The target is UPF0235 protein COA43_15245 from Robiginitomaculum sp.

Target sequence: MPISISPSVPSVPWRAVSDGVVLHLSVTPKSSKDSVGESVEGPSGCILKVKTRAIPDKGAANQAVVKLLAKWLGVPKTSIKIVSGSRSKLKTVQIAGNFEEIIKTLEMQVIAKETR

Starting nanobody, numbered sequentially along the chain: QVQLQESGGGLVQAGGSLRLSCAASGNFVYIYNMGWYRQAPGKERELVASILRYGRTKYADSVKGRFTISRDNAKNTVYLQMNSLKPEDTAVYYCAAEGVTRNPVTGRIDDGHGYWGQGTQVTVSS

In silico complex, binder last:
């Protein structure tokens, strides 16, 4: 009989919700380019590293993150919202849509990153 | 309601091999991570190996090079090939899964939980 106990911290930087996916990011502004980096383990779970050229003004950096993720995942910008960490380099975004399709895309993009 | 069904445990001589299997079933809609933990008498439960849906693996230092984890996503099944077994590998081996379930009454999904099997005994005699 299975017992519902988490054996470790979350193993991916995303979680499914009924109407989409929640994604945990560490954002580095003022970088030489906009890019999505690696998934790394942290004490609270995995985070996805993101670099943006935008200055560390919260409005500019947040807009750059949304634009970058929309392009990276092939989803509309309007489907992505910063849901926490607007003034922080540690941000949580929610991506509206079918979570299975979104997670499948995230996995494919992470695999492509790791094999290049 | 989910079930993790383990098989393949037993008694084996030192230097031998065993292959454990664990099939996940029930209300899972997506399983991020599957793996094996073990607990020896008088010791704490420890991670042996885990494998993400897209193939990244993790192994305890004590089993690297001897154990191989693999996964069949179509069957929601994880395998542990255990070679060059030692008496120190004697333990109850528990299948574990981290996944998304769907409540059959409300239709809402539930994420953020790990699930365990009942365990299978592996005994390695000298």
């Amino acid at each position: 009989m299975p017992i519902s106990i988490s054996p470790s911290v979350p193993s991916v930087p995303w979680r499914a919700v009924s109407d989409g996916v929640v994604l945990h990011l560490s954002v580095t502004p003022k970088s030489s380019k906009d890019s999505v980096g690696e998934s790394v383990e942290g004490p609270s779970g995995c985070i996805l590293k993101v670099k943006t050229r935008a200055i560390p003004d919260k409005g500019a950096a947040n807009q750059a993150v949304v634009k970058l993720l929309a392009k990276w995942l092939g989803v509309p910008k309007t489907s992505i919202k910063i849901v926490s960490g607007s003034r922080s380099k540690l941000k949580t975004v929610q991506i509206a849509g079918n979570f299975e399709e979104i997670i499948k895309t995230l996995e494919m993009q992470v695999i492509a990153k790791e094999t290049r | 309601q989910v079930q993790l069904q383990e098989s393949g445990g037993g008694l084996v001589q030192a230097g031998g091999s065993l292959r454990l299997s664990c099939a996940a079933s029930g209300n899972f809609v997506y399983i991020y991570n599957m793996g094996w933990y073990r607990q020896a008498p008088g010791k704490e439960r420890e991670l042996v190996a885990s494998i993400l849906r897209y193939g990244r693996t993790k192994y305890a230092d004590s089993v690297k090079g001897r154990f191989t984890i693999s996964r069949d996503n179509a069957k929601n099944t994880v395998y542990l090939q255990m070679n060059s077994l030692k008496p120190e590998d004697t333990a109850v081996y528990y299948c574990a899964a981290e996944g998304v379930t769907r409540n059959p009454v409300t239709g809402r999904i539930d994420d953020g939980h790990g699930y365990w099997g009942q365990g299978t005994q592996v005994t390695v005699s000298s």

All structures and binding outcomes here are computed predictions, and none has been measured in an experiment.

With Y54S+I109Y+G114W, the binder likely ranks below the starting design, which remains the baseline. In CDR2, Tyr54 lies against the target's Glu107, Val110 and Ile111; serine keeps only Ile111 and adds a hydrogen bond to target Glu114. In CDR3, Ile109 nestles among target Ala16, Val17, Ser18 and Phe99, whereas tyrosine reaches only Phe99. Trp114 trades the glycine's backbone hydrogen bond with target Ile5 for contact with Pro7. The binder shifts, and the thinner packing may explain the decline.

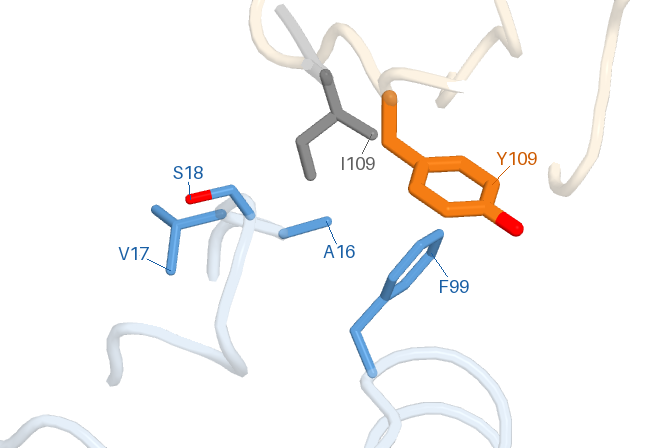
I109Y beside target Ala16, Val17, Ser18 and Phe99, with the old side chain gray, the new one orange and the target's residues blue. These views use one predicted model apiece and draw its polar contacts as dashes; only those that persist from model to model count as bonds in the text.

In simulations of the complex, the N33D+S50R+E98Y variant is predicted to bind more favorably and becomes the baseline. Asn33 in CDR1 merely rests against target Ser11, while aspartate also hydrogen-bonds to its side chain and backbone. Tyr98 in CDR3 gives up the glutamate's bond to Ser11, but lies along target Ser8, Val9 and Pro10 and bonds to the Ser8 backbone. Arg50 in CDR2 only grazes Ser11. Polar anchoring and a broad ring plausibly suit this serine- and proline-rich loop, though their shares cannot be separated.

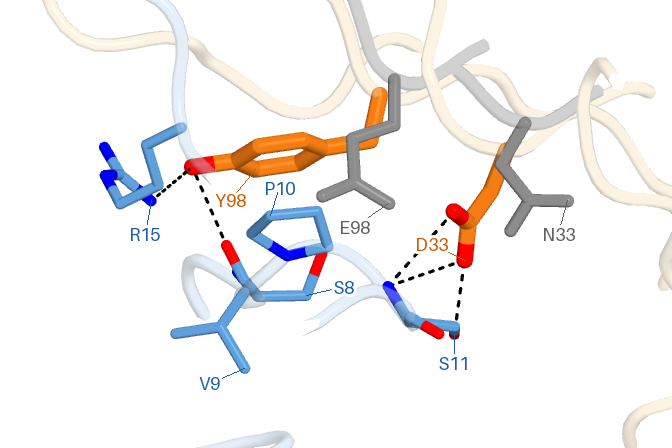
E98Y and N33D with target Ser8, Val9, Pro10, Ser11 and Arg15.

D33L+R50N+I109M — predicted call: worse. Leucine cannot make Asp33's hydrogen bonds to target Ser11 and leans on Pro10 instead, which Asn50 also brushes. Met109 keeps target Ala16, Val17 and Phe99 but loses Ser18, including a backbone hydrogen bond. The binder moves, perhaps because these polar anchors are gone, and the baseline stays.

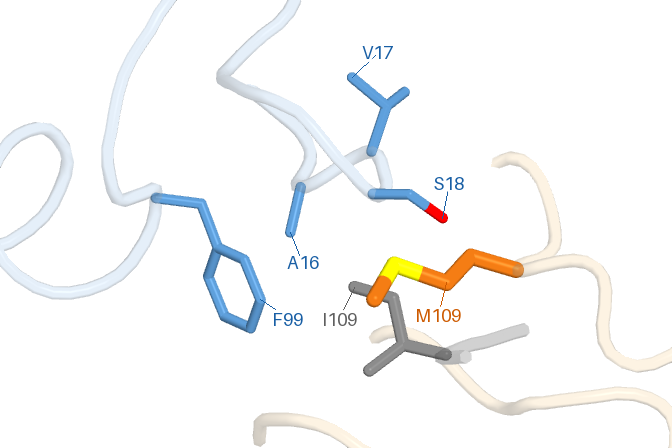
I109M with target Ala16, Val17, Ser18 and Phe99.

If R53D+Y98R+I109D is made, predicted binding is far poorer, and the variant is dropped. The model cannot place it reliably, so only the old contacts offer clues. Asp53 would put a negative charge where the CDR2 arginine meets target Glu107, Arg98 removes the ring lying along the target loop, and Asp109 would bring a charge into the largely nonpolar patch around target Phe99.

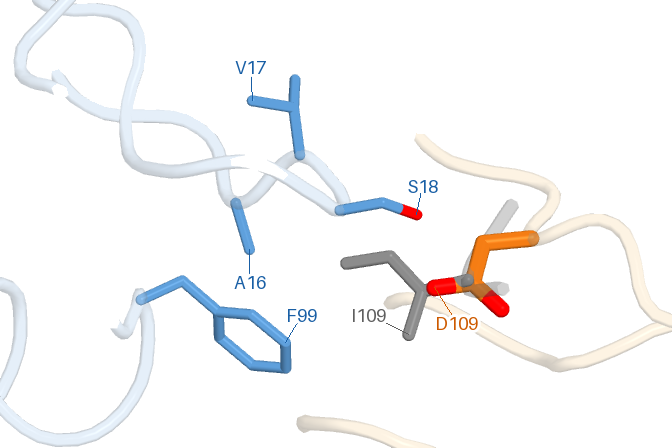
I109D laid onto the baseline's pose, with target Ala16, Val17, Ser18 and Phe99.

If R50K+Y98F+I109F is applied, predicted binding goes down, so the baseline holds. Lys50 gains a hydrogen bond to target Ser11, but the binder's Asp33 loses its bond to that residue's backbone. Phe98, lacking the hydroxyl, keeps contact with target Ser8 and Pro10 but loses Val9 and the Ser8 hydrogen bond. Phe109 retains the isoleucine's partners except Ala16. These conservative changes may add up to a looser fit.

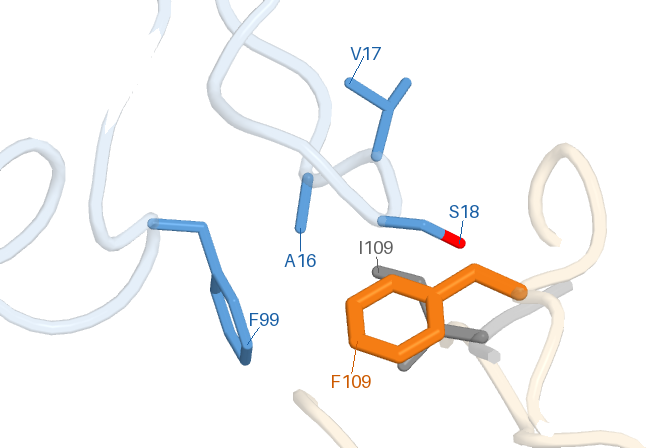
I109F with target Ala16, Val17, Ser18 and Phe99.

Consider Y32E+Y98E+R108V, which is predicted to worsen binding greatly and is not kept. Tyr32 in CDR1 touches target Pro10, Val12 and Arg15 and hydrogen-bonds to the Ala16 backbone, while Tyr98 covers Ser8 through Pro10. Arg108 in CDR3 only skims target Ser18. The variant removes both rings at once and yields no dependable complex, so it cannot show which change is responsible.

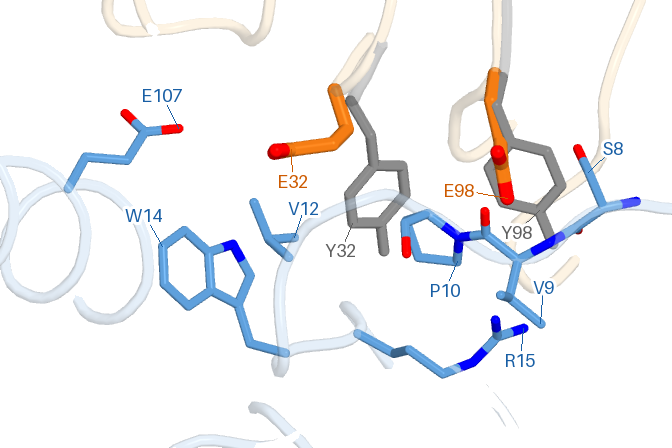
Y32E and Y98E laid onto the baseline's pose, with target Ser8, Val9, Pro10, Val12, Trp14, Arg15 and Glu107.

With Y30F+Y32N+Y98L, the binder likely ranks below the baseline, which stays. Phe30 in CDR1 keeps target Ile103 and adds Phe99, but cannot make the tyrosine's hydrogen bond to Glu107. Asn32 finds no lasting partner, and Leu98 holds only target Pro10. The binder's Ile109 and Asp111 also lose backbone hydrogen bonds, to target Ser18 and Arg15. New contacts, including some at target Ala16, apparently do not compensate.

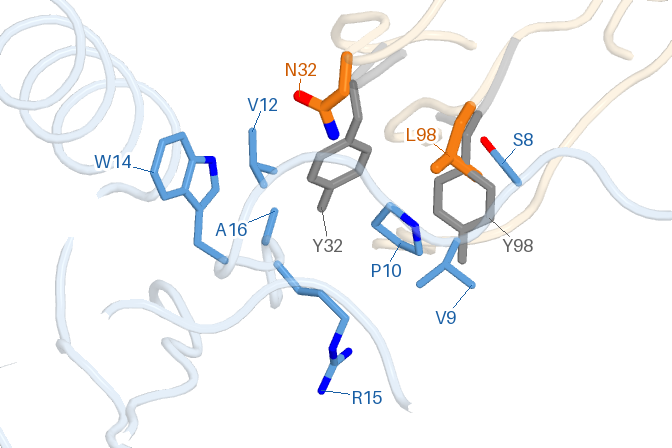
Y98L and Y32N with target Ser8, Val9, Pro10, Val12, Trp14, Arg15 and Ala16.

In simulations, the Y54D variant is predicted to bind less favorably than the baseline and is set aside. Tyr54 spans target Val12 and Trp14 as well as Glu107, Val110 and Ile111 on the helix side of the site. Aspartate touches only Ile111. The likely cost is that this short side chain gives up most of the packing with nothing gained elsewhere.

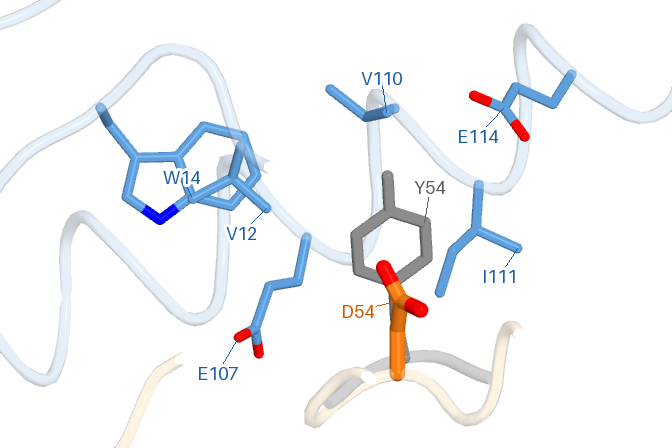
Y54D with target Val12, Trp14, Glu107, Val110, Ile111 and Glu114.

Y32E — predicted call: better, making it the new baseline. Glutamate keeps the tyrosine's contacts with target Pro10 and Val12, loses Arg15 and the bond to the Ala16 backbone, and sits near the like-charged Glu107. Those contacts alone do not explain a gain. The benefit may come from its neighbors: the binder's Tyr30 drops its bond to Glu107 and takes over the one to Ala16, while Asp33 picks up Pro10. The earlier setback with Y32E+Y98E+R108V therefore probably involves the other two changes.

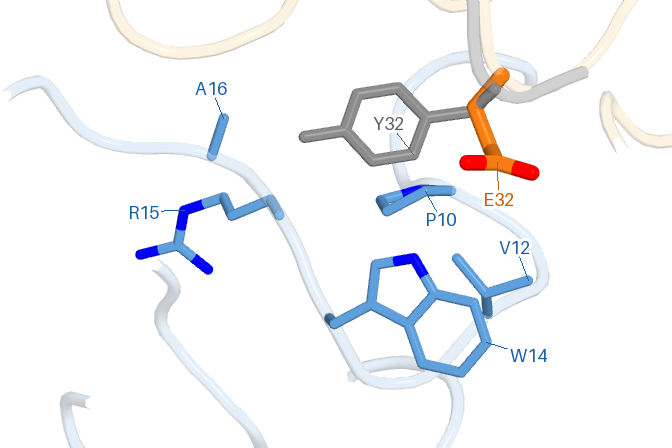
Y32E with target Pro10, Val12, Trp14, Arg15 and Ala16.

If R50S+L52S+R53S is made, binding is expected to be much poorer, leaving the baseline in place. Position 50 remains in faint contact with target Ser11. Ser52 loses the leucine's packing against Ser11 and just brushes Glu107, while Ser53 forfeits the arginine's salt bridge to Glu107 and has no stable partner. The binder slips, and its Tyr30 loses the Ala16 bond. Three small side chains probably leave CDR2 with too little reach and no charge to pair with the helix.

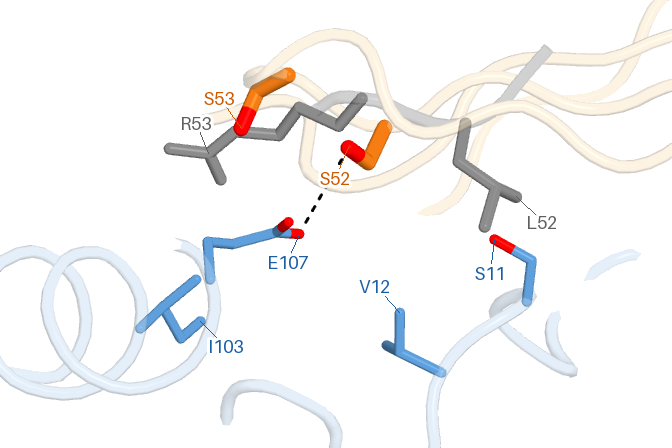
L52S and R53S with target Ser11, Val12, Ile103 and Glu107.

If D33L+Y98F+G114L is applied, predicted binding falls sharply, and the changes are discarded. Leu33 loses both hydrogen bonds to target Ser11 and hardly meets the loop. Phe98 contacts target Pro10 and Arg15 in place of the Ser8 to Pro10 stretch. Leu114 in CDR3, like the glycine before it, makes only glancing contact. The binder docks in a different way, suggesting that nonpolar replacements cannot hold this loop in the same register.

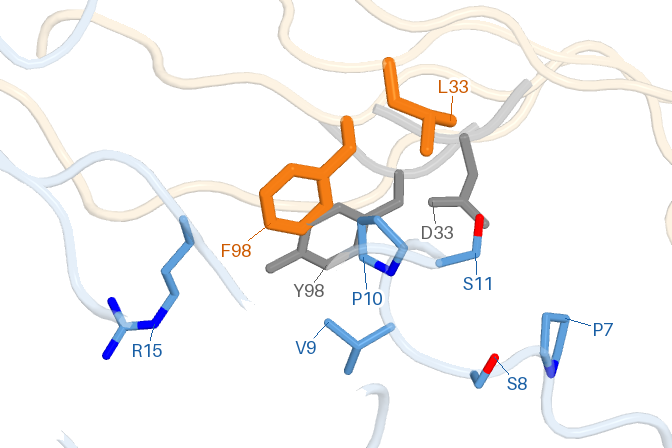
Y98F and D33L with target Pro7, Ser8, Val9, Pro10, Ser11 and Arg15.

Consider A97S, which tends to leave predicted binding alone. Alanine and serine at this CDR3 position both lie at the fringe of target Pro7, and the added hydroxyl finds no partner on the target. The binder's framework Arg45 loses contact with target Ile3 at no evident cost. The baseline keeps Ala97.

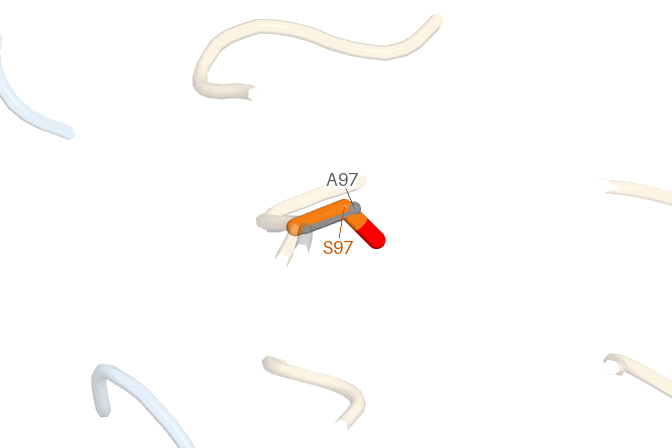
A97S, with no target residue close enough to be drawn.

With L52P+Y54E+R108M, the binder likely ranks above the baseline and replaces it. Locally, contact shrinks: Pro52 and Met108 only graze target Ser11 and Ser18, which their predecessors rest against. Glu54 gives up target Val110, Ile111 and Glu114, keeping only the like-charged Glu107. However, the binder settles into a shifted position, where framework Tyr37 gains target Met1 and Pro7, and Arg45 gains Met1. This new hold on the target's N-terminal tail may outweigh the losses, but no single change can be credited.

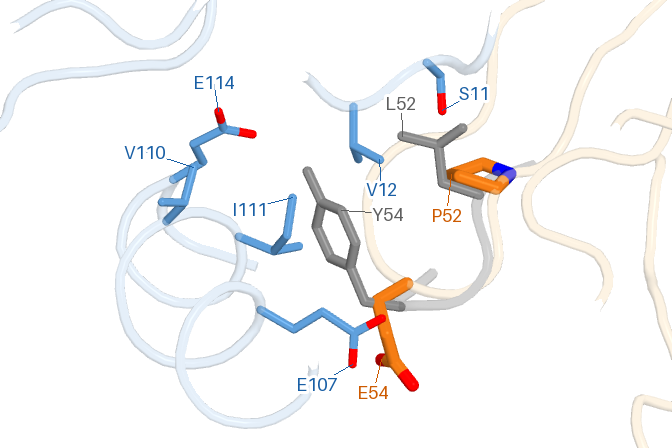
Y54E and L52P with target Ser11, Val12, Glu107, Val110, Ile111 and Glu114.

In simulations, the V29Y+G112S+G114D variant is predicted to bind far less favorably, so the baseline is unchanged. Val29 in CDR1 sits against target Phe99, while the CDR3 residues Gly112 and Gly114 lie lightly against target Arg15 and the Pro7 and Ser8 pair, respectively. No trustworthy arrangement emerges for the variant. Tyrosine may crowd Phe99, or CDR3 may need the flexibility and small size of its glycines.

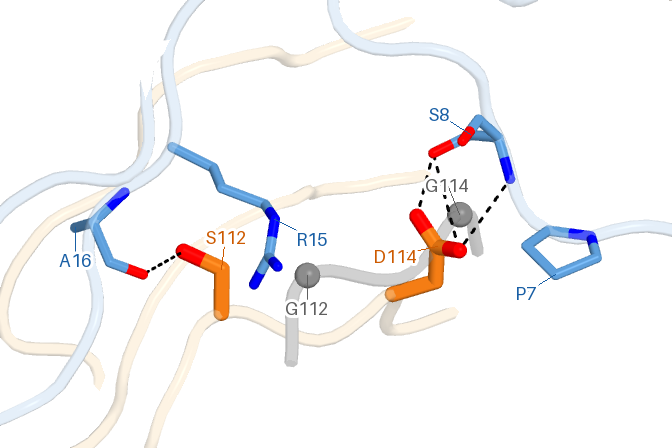
G114D and G112S with target Pro7, Ser8, Arg15 and Ala16.

Y98L — predicted call: far worse, so Tyr98 stays. Leucine still touches target Ser8 and Pro10 but misses Val9. The effects spread as the binder moves: its Val29 loses target Phe99, Tyr30 loses the Ala16 bond and Tyr37 loses Met1, although Tyr30 and Val100 find new packing. Since this change stands alone, it suggests that the flat tyrosine along the loop helps position the whole interface.

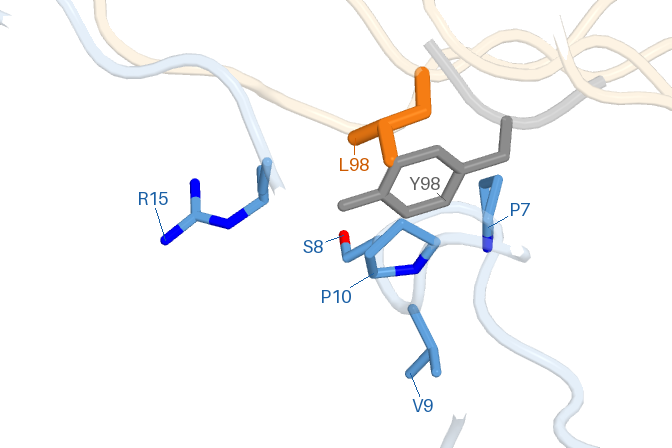
Y98L with target Pro7, Ser8, Val9, Pro10 and Arg15.

If E32Y+G112D+G114R is made, binding is expected to be much poorer, and the baseline is retained. The restored Tyr32 exchanges target Val12 for Pro10, Trp14 and Arg15 and reclaims the Ala16 bond. Asp112 forms a salt bridge with target Arg15, and Arg114 skims Ser8 and Val9. Yet the binder is displaced, with its Tyr30 leaving Ala16 and Tyr37 leaving Met1. Attractive local contacts apparently do not repay the disturbance to the overall fit.

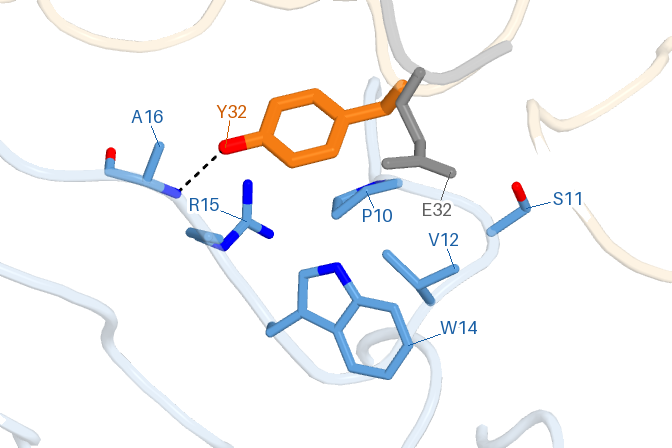
E32Y with target Pro10, Ser11, Val12, Trp14, Arg15 and Ala16.

If G55F is applied, predicted binding goes down, and the glycine is kept. Gly55 in CDR2 scarcely reaches target Ile111, whereas phenylalanine lies against both Ile111 and Glu114, and the binder's Tyr30 gains Phe99. The contacts do not explain the decline. One possibility is that the CDR2 turn needs a backbone shape that glycine adopts most easily.

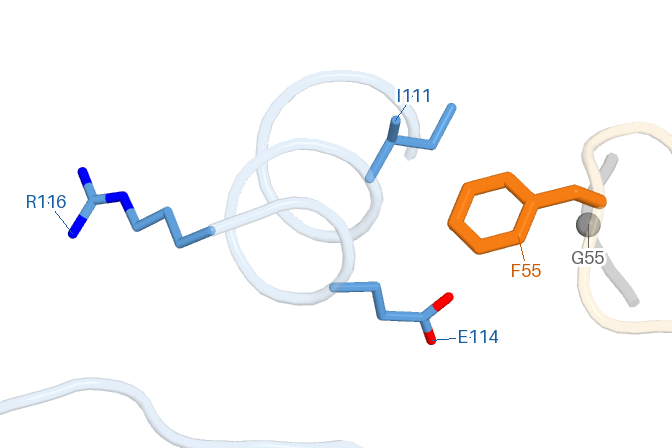
G55F with target Ile111, Glu114 and Arg116.

The best design overall carries Y32E+N33D+S50R+L52P+Y54E+E98Y+R108M. It is predicted to bind far better than the start, with a confidently modelled interface.

Final sequence: QVQLQESGGGLVQAGGSLRLSCAASGNFVYIEDMGWYRQAPGKERELVARIPREGRTKYADSVKGRFTISRDNAKNTVYLQMNSLKPEDTAVYYCAAYGVTRNPVTGMIDDGHGYWGQGTQVTVSS

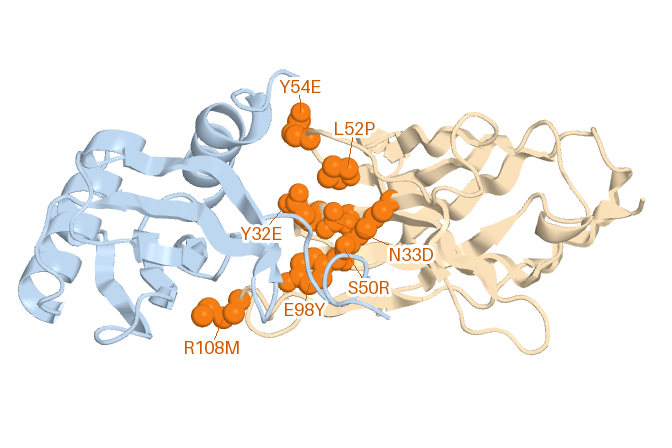
The whole final complex, with the target pale blue, the binder pale orange and the side chains that differ from the start as orange spheres.

The predictions favor a binder that holds the target's N-terminal loop along its length. Tyrosine at 98 has the clearest support, lying across target Ser8 to Pro10. Beside it, Asp33 hydrogen-bonds to target Ser11, and Arg50 to the backbone of Ser6 and Val9. The framework residues Tyr37, Arg45, Leu47 and Trp116 supply packing for target Met1, Ile5 and Pro7.

Around the target's strand and helices, the favored side chains are compact, nonpolar Val29 and Ile109 against target Phe99, Tyr30 at Ala16 and Ile103, and a positive Arg53 paired with Glu107. Glutamate does better than tyrosine at 32, apparently by letting Tyr30 reach Ala16. Glutamate at 54 is supported only together with Pro52 and Met108.

The predictions argue against leucine at 98, aspartate at 54 and phenylalanine at 55, each tested alone. Replacing Asp33, Arg53, Ile109 or the CDR3 glycines at 112 and 114 also looks unfavorable, though only in combined changes. Added contacts or salt bridges are not enough on their own, and the favored designs keep both the loop and the Ala16 region engaged.